# Side-chain swaps in a minibinder against RsfS

The target was ribosomal silencing factor RsfS from the Bacteroidota/Chlorobiota group.

Target sequence: MIAVISEALLDKKAEQIRLLDVRKITTLTDYFIVCHGTSDTQVKAIADNVAYEVKQAFGEYVWKKEGHNTNRWIVLDYVNIVVHVFLHDLREFYGIEKMWQDAEITEIKD

Starting binder: SREEIRKLSERDKNELAERQLKVLLEPRREHGIFSEETIRKYIRIFSDYYDVDVEELERRILRLMEEEEQ

Computed backbone of the complex, before any changes:
């Protein structure tokens, strides 16, 4: 599933895509994927493409989707994988990645 | 780090966990994100990470949520 999500993010030019492995930190989820876009239109396009490609590849719907009313910060919760798509300024302002400083971090690049 | 957290008193662990979770409450107010269900999921994640009682942390966070919704 991570590979499908990663390609979907890259296809819509999501920036600074980071995979946070939190399996050593908690049992409630395995991974966070964090990225950003430069406009609310792009944030929506990124999130929609992730949902589309995951459904096409695995027949799975997102368990919970949040933030789709403003498209400034969208969360796609697939239970074991949680995807965060930010507007760039919100990612910098809130800095939620700091909450998991002990996570193993991988950059996802083309 | 987890190692440093393990050396803290129960009170200090709870205060640290609460402080970190409080960061999520402003986005909830400002951007309509983090439903109560999602906040409860983070409460469980942080209770595990900071080694604190989940019910105590839940009480603290839900009280803060009520205060911000006024």
């Amino acid at each position: 599933m991570i590979a499908v999500i990663s390609e979907a993010l890259l296809d819509k030019k999501a920036e600074q895509i980071r995979l946070l492995d939190v399996r050593k930190i908690t049992t409630l989820t395995d991974y966070f994927i964090v990225c950003h876009g430069t406009s609310d239109t792009q944030v929506k396009a990124i999130a929609d493409n992730v949902a589309y490609e995951v459904k096409q590849a695995f027949g799975e719907y997102v368990w919970k989707k949040e933030g789709h009313n403003t498209n400034r910060w969208i969360v796609l919760d697939y239970v074991n994988i949680v995807v965060h798509v930010f507007l760039h300024d919100l990612r910098e302002f809130y800095g939620i990645e700091k909450m998991w400083q002990d996570a193993e971090i991988t950059e996802i690049k083309d | 780090s987890r190692e440093e957290i393990r050396k803290l008193s129960e009170r200090d662990k709870n205060e640290l966990a609460e402080r970190q979770l409080k960061v999520l409450l402003e986005p909830r107010r400002e951007h309509g994100i983090f439903s109560e269900e999602t906040i409860r999921k983070y409460i469980r994640i942080f209770s595990d990470y900071y080694d604190v009682d989940v019910e105590e942390l839940e009480r603290r966070i839900l009280r803060l949520m009520e205060e911000e919704e006024q």

All structures and binding changes described here were computed, not measured in the lab.

## R44→E

Carrying R44→E, the binder was predicted to bind less well than the starting design. R44, in helix 3, had rested against target L28, a contact that glutamate's shorter, acidic side chain may suit poorly. The mutant could not be placed reliably and was dropped.

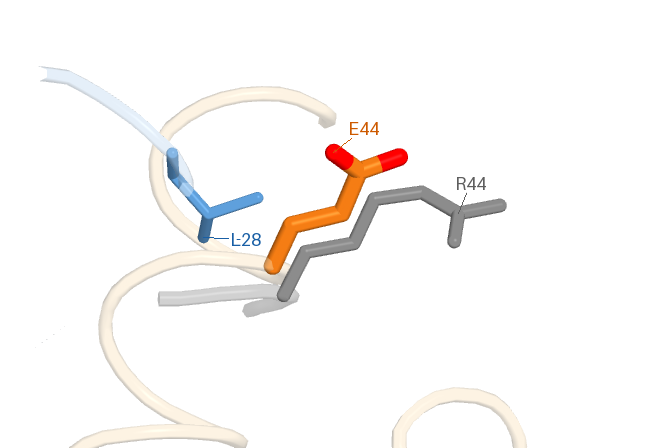
R44→E near target L28, with the old side chain gray, the new one orange and the target blue. In every panel, a dashed line is a polar contact in that particular model; the text follows the consensus of the predictions, so the two can differ.

## Y42→F and Y49→L

The modeled complex suggested that Y42→F with Y49→L loosened binding versus the starting design, which was retained. In helix 3, Y42 had touched target F32 and W100 and hydrogen-bonded to H84, while Y49 had touched target I25 and bonded to D102. Neither replacement could make those hydrogen bonds, a plausible cost, but the mutant's pose was uncertain.

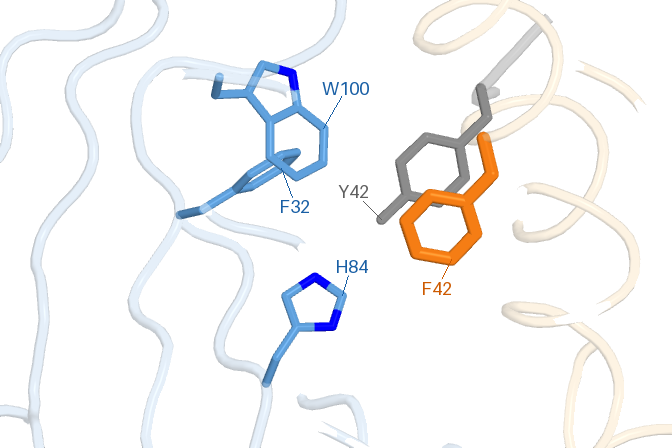
Y42→F with target F32, H84 and W100.

## P27→A and Y49→K

Calculations indicated that P27→A with Y49→K favored complex formation over the starting design. A27, in helix 2, kept proline's contacts with target W73 and Y94 and may have suited the helix better. K49 still lay against target I25, but now formed a salt bridge with D102 and a hydrogen bond to the M99 backbone. Binder Q20 and V23 also reached target M99, though a few contacts elsewhere lapsed. Both swaps were carried forward, their separate contributions unknown.

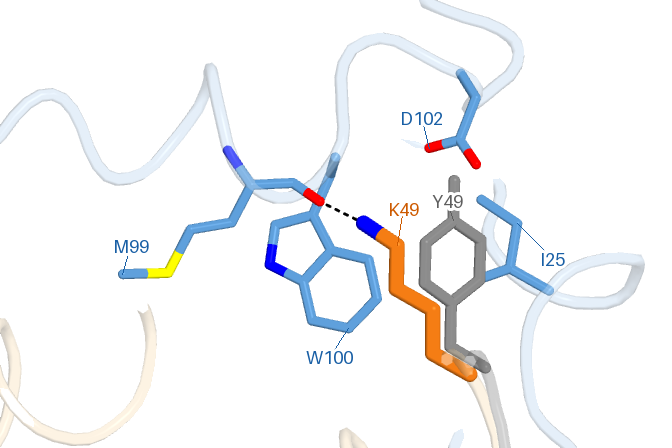
Y49→K with target I25, M99, W100 and D102.

## V23→K and E37→D

With V23→K and E37→D, the mutant likely ranked below the best design so far in predicted binding. K23 still touched target M99. D37, in helix 3, kept the salt bridge to target K64 but lost glutamate's contact with W63, perhaps for lack of reach. Binder D48 also lost a hydrogen bond to target T27. Neither swap was kept.

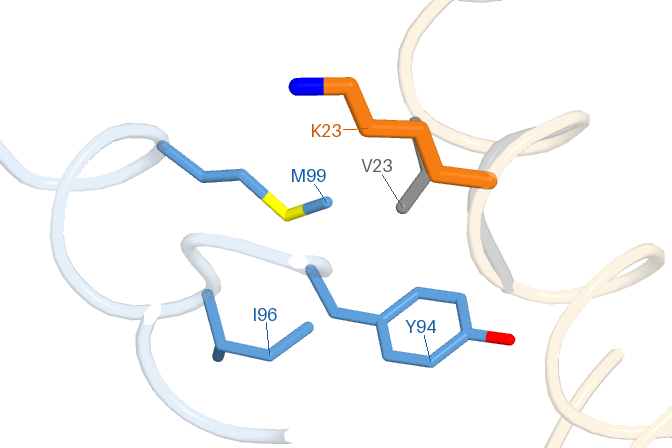
V23→K with target Y94, I96 and M99.

## Q20→I

Modeling suggested that, upon Q20→I, the binder lost affinity relative to the best design so far. Both side chains met target M99 from helix 2, so the contacts did not explain the loss. Glutamine stayed.

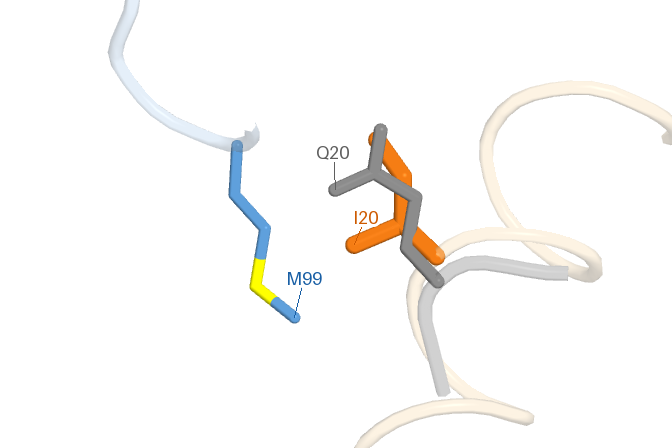
Q20→I with target M99.

## R2→A

Relative to the best design so far, R2→A seemed to leave predicted complex formation about the same. R2, in helix 1, had only grazed target K24 and I25, and alanine made no lasting contact. The arginine appeared dispensable, but the swap was not adopted.

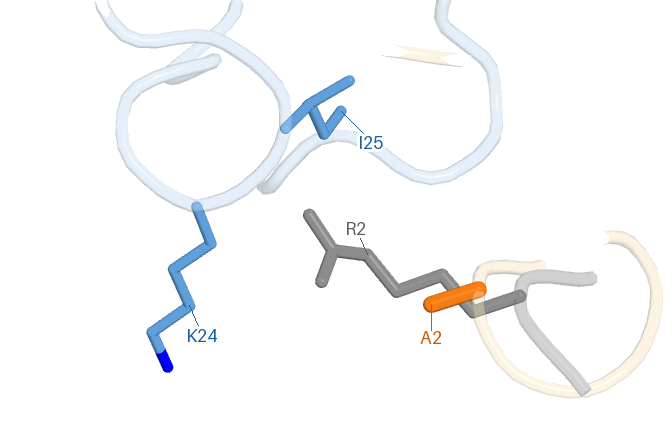
R2→A with target K24 and I25.

## I33→H, F34→I and T38→R

Carrying I33→H, F34→I and T38→R, the binder was predicted to be severely impaired compared with the best design so far. Loop residues I33 and F34 had covered target W73, while the F34 backbone and nearby T38 hydrogen-bonded to target E66. No dependable pose emerged. Together, the discarded swaps probably spoiled a close fit against the target's strands.

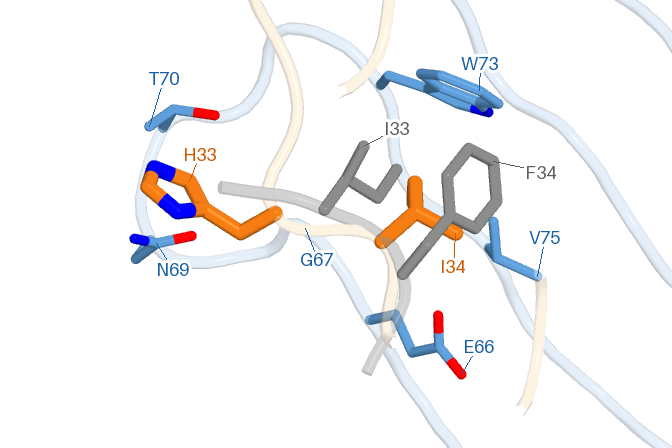
I33→H and F34→I with target residues including E66, G67, W73 and V75.

## F34→W, S35→Y and F46→R

The modeled complex suggested that F34→W, S35→Y and F46→R greatly loosened binding versus the best design so far. F34 and S35 had both bonded to target E66, and F46, in helix 3, had nestled against target M99 and W100. Bulkier loop residues or a charge on that hydrophobic patch could have been responsible, but the pose was too uncertain to tell. All were dropped.

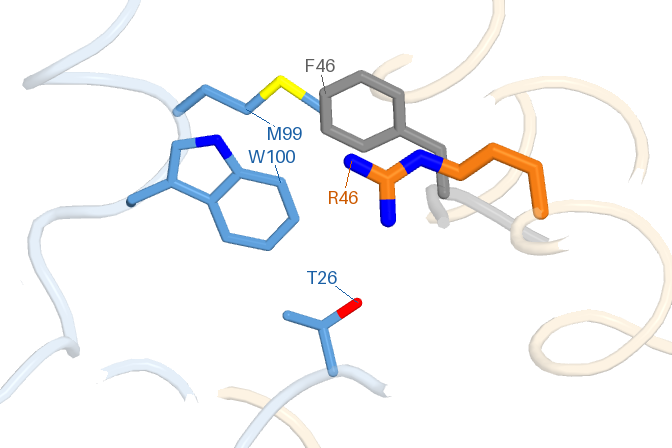
F46→R with target T26, M99 and W100.

## Q20→N

Calculations indicated that Q20→N favored complex formation over the best design so far, and it was carried forward. Asparagine touched target M99, as glutamine and isoleucine had, and binder R2 regained a hydrogen bond to the target's I25 backbone. A short polar side chain may suit position 20, although its own contacts did not show why.

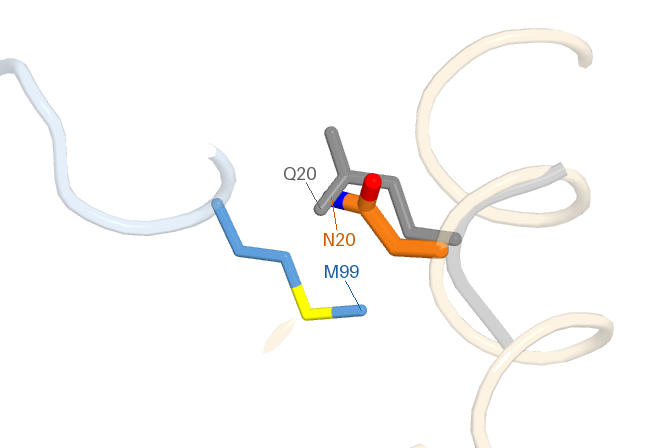
Q20→N with target M99.

## S1→H, N20→F and E30→K

With S1→H, N20→F and E30→K, the mutant likely ranked far below the best design so far in predicted binding. Positions 1 and 30 still only brushed target D102 and Y94, respectively, and F20 stayed on target M99. However, binder R2 lost hydrogen bonds to the target backbone at K24 and I25, as did binder D48 at T27. The result fitted a preference for a small polar residue at 20 without isolating it. No swap was kept.

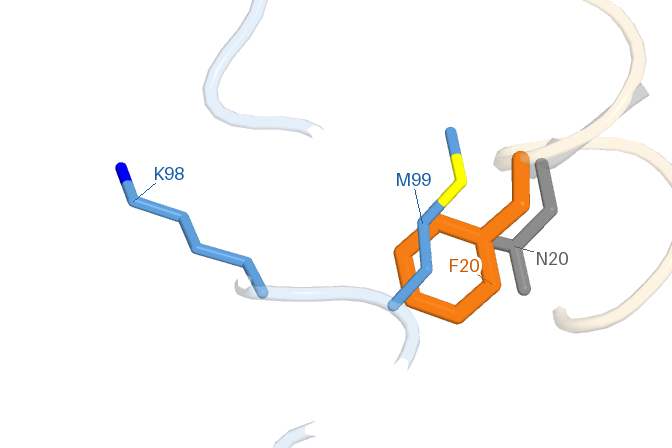
N20→F with target K98 and M99.

## H31→R

Modeling suggested that, upon H31→R, the binder lost affinity compared with the best design so far. H31, in helix 2, had leaned on target L90 and Y94 and hydrogen-bonded to Y94. Arginine held on to Y94 but lost L90 and brought a positive charge close to target R72, probably causing repulsion. The swap was rejected.

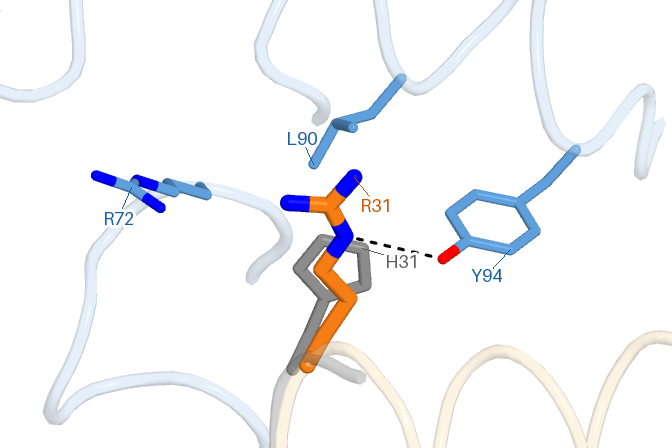
H31→R with target R72, L90 and Y94.

## H31→E

Relative to the best design so far, H31→E seemed to favor complex formation in the model. Glutamate preserved histidine's contacts with target L90 and Y94, including the hydrogen bond, and added a salt bridge to R72. Opposite charges had now given opposite outcomes as single swaps, suggesting that this position responded to the charge of target R72. E31 was carried forward.

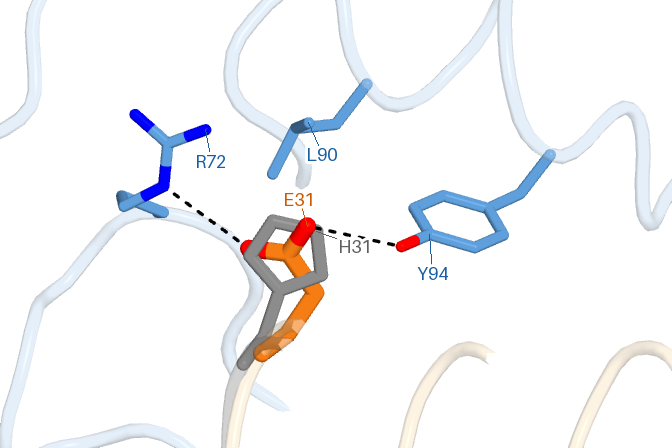
H31→E with target R72, L90 and Y94.

## K7→R

Carrying K7→R, the binder was essentially unchanged in predicted binding from the best design so far. This helix 1 position kept its charge and made no persistent target contact with either residue. Lysine stayed.

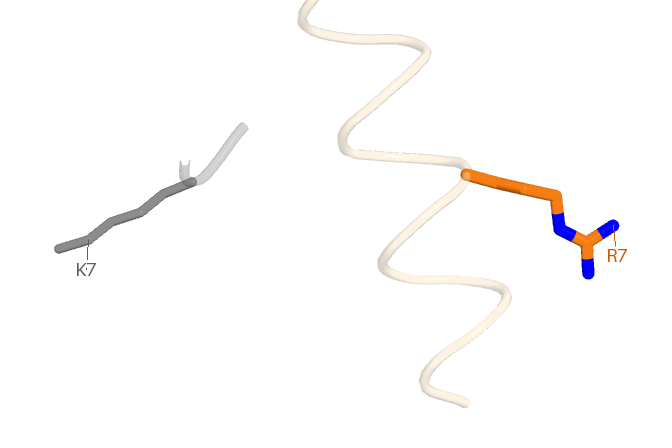
K7→R, with the old binder laid onto the new pose and no target residue close enough to draw.

## K22→R, R29→K and D48→E

The modeled complex suggested that K22→R, R29→K and D48→E tightened binding versus the best design so far. Positions 22 and 29, in helix 2, had no stable target contact before or after. E48, in helix 3, kept aspartate's hydrogen bonds to target T26 and T27, though not its packing against T26. Binder L24 and R44 picked up target M99 and L28, respectively, while binder K49 lost target W100. The longer acid may have let the helix settle differently, but no swap was tested alone. All were carried forward.

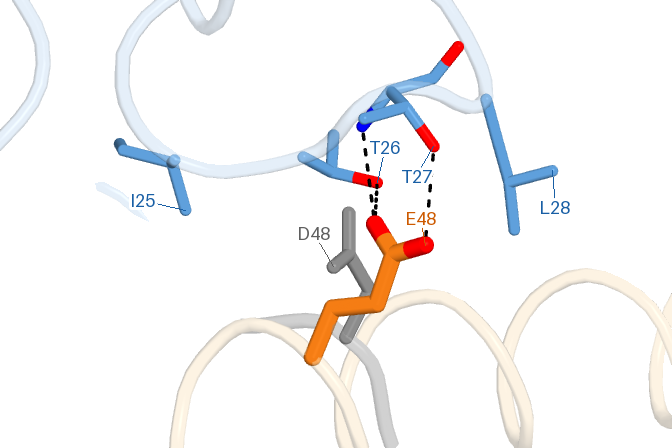
D48→E with target I25, T26, T27 and L28.

## V23→I and L25→V

Calculations indicated that V23→I with L25→V disfavored complex formation relative to the best design so far. In helix 2, I23 reached target Y94 as well as M99, while position 25 never settled against the target. Valine's weaker helix preference may have mattered, but the contacts offered no explanation. Both swaps were dropped.

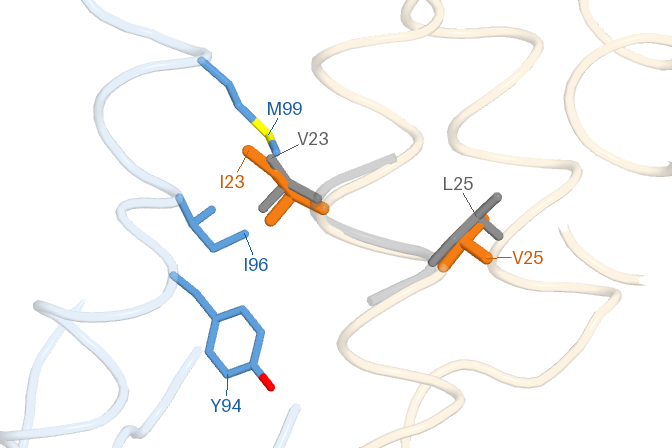
V23→I and L25→V with target Y94, I96 and M99.

## S9→P and V23→I

With S9→P and V23→I, the mutant likely ranked below the best design so far in predicted binding, and was set aside. Loop position 9 had no lasting target contact either way. I23 again added target Y94, and binder Y42 regained its hydrogen bond to target H84, so extra contacts did not guarantee improvement. Isoleucine was the common suspect in this mutant and the previous one, though it was never isolated.

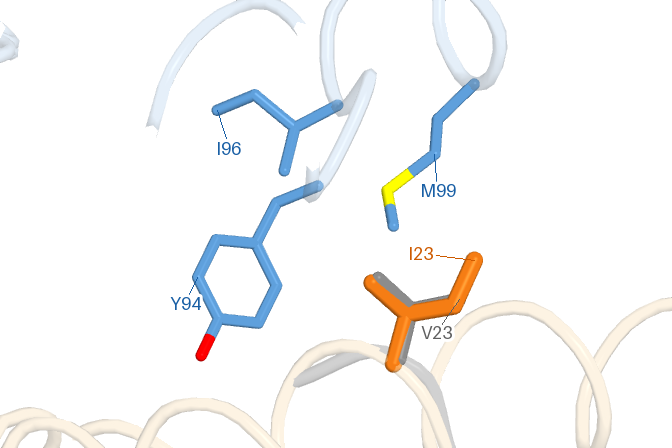
V23→I with target Y94, I96 and M99.

## The final design and what RsfS favored

The best design overall combined Q20→N, K22→R, P27→A, R29→K, H31→E, D48→E and Y49→K. It was predicted to bind far better than the start, with a confidently modeled interface.

Final binder: SREEIRKLSERDKNELAERNLRVLLEARKEEGIFSEETIRKYIRIFSEKYDVDVEELERRILRLMEEEEQ

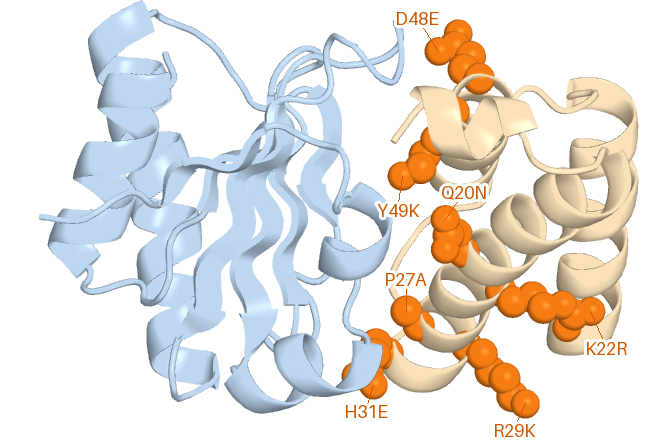
The final complex, with the target pale blue, the binder pale orange and side chains that differ from the start as orange spheres.

The predictions favored nonpolar cover for the target's hydrophobic patches: binder A27, I33 and F34 on target W73, binder V23, L24 and F46 on target M99, and binder I45 and F46 on target W100. Binder Y42 added an aromatic contact with target F32.

Around these patches, they favored complementary polar groups. The clearest case was an acid at binder position 31 facing target R72. Binder K49, E37 and K41 paired with target D102, K64 and D77, respectively. The binder's small S35 and T38 hydrogen-bonded to target E66, and its E48 to target T26 and T27. Asparagine did best at position 20, while the swaps at 2 and 7 mattered little.

The predictions disfavored arginine at 31, glutamate at 44 and isoleucine at 20. On the less direct evidence of combined swaps, they also argued against enlarging V23, shortening E37, removing the hydrogen-bonding groups at 42 and 49, charging position 46 or reshaping the binder's loop at 33–35.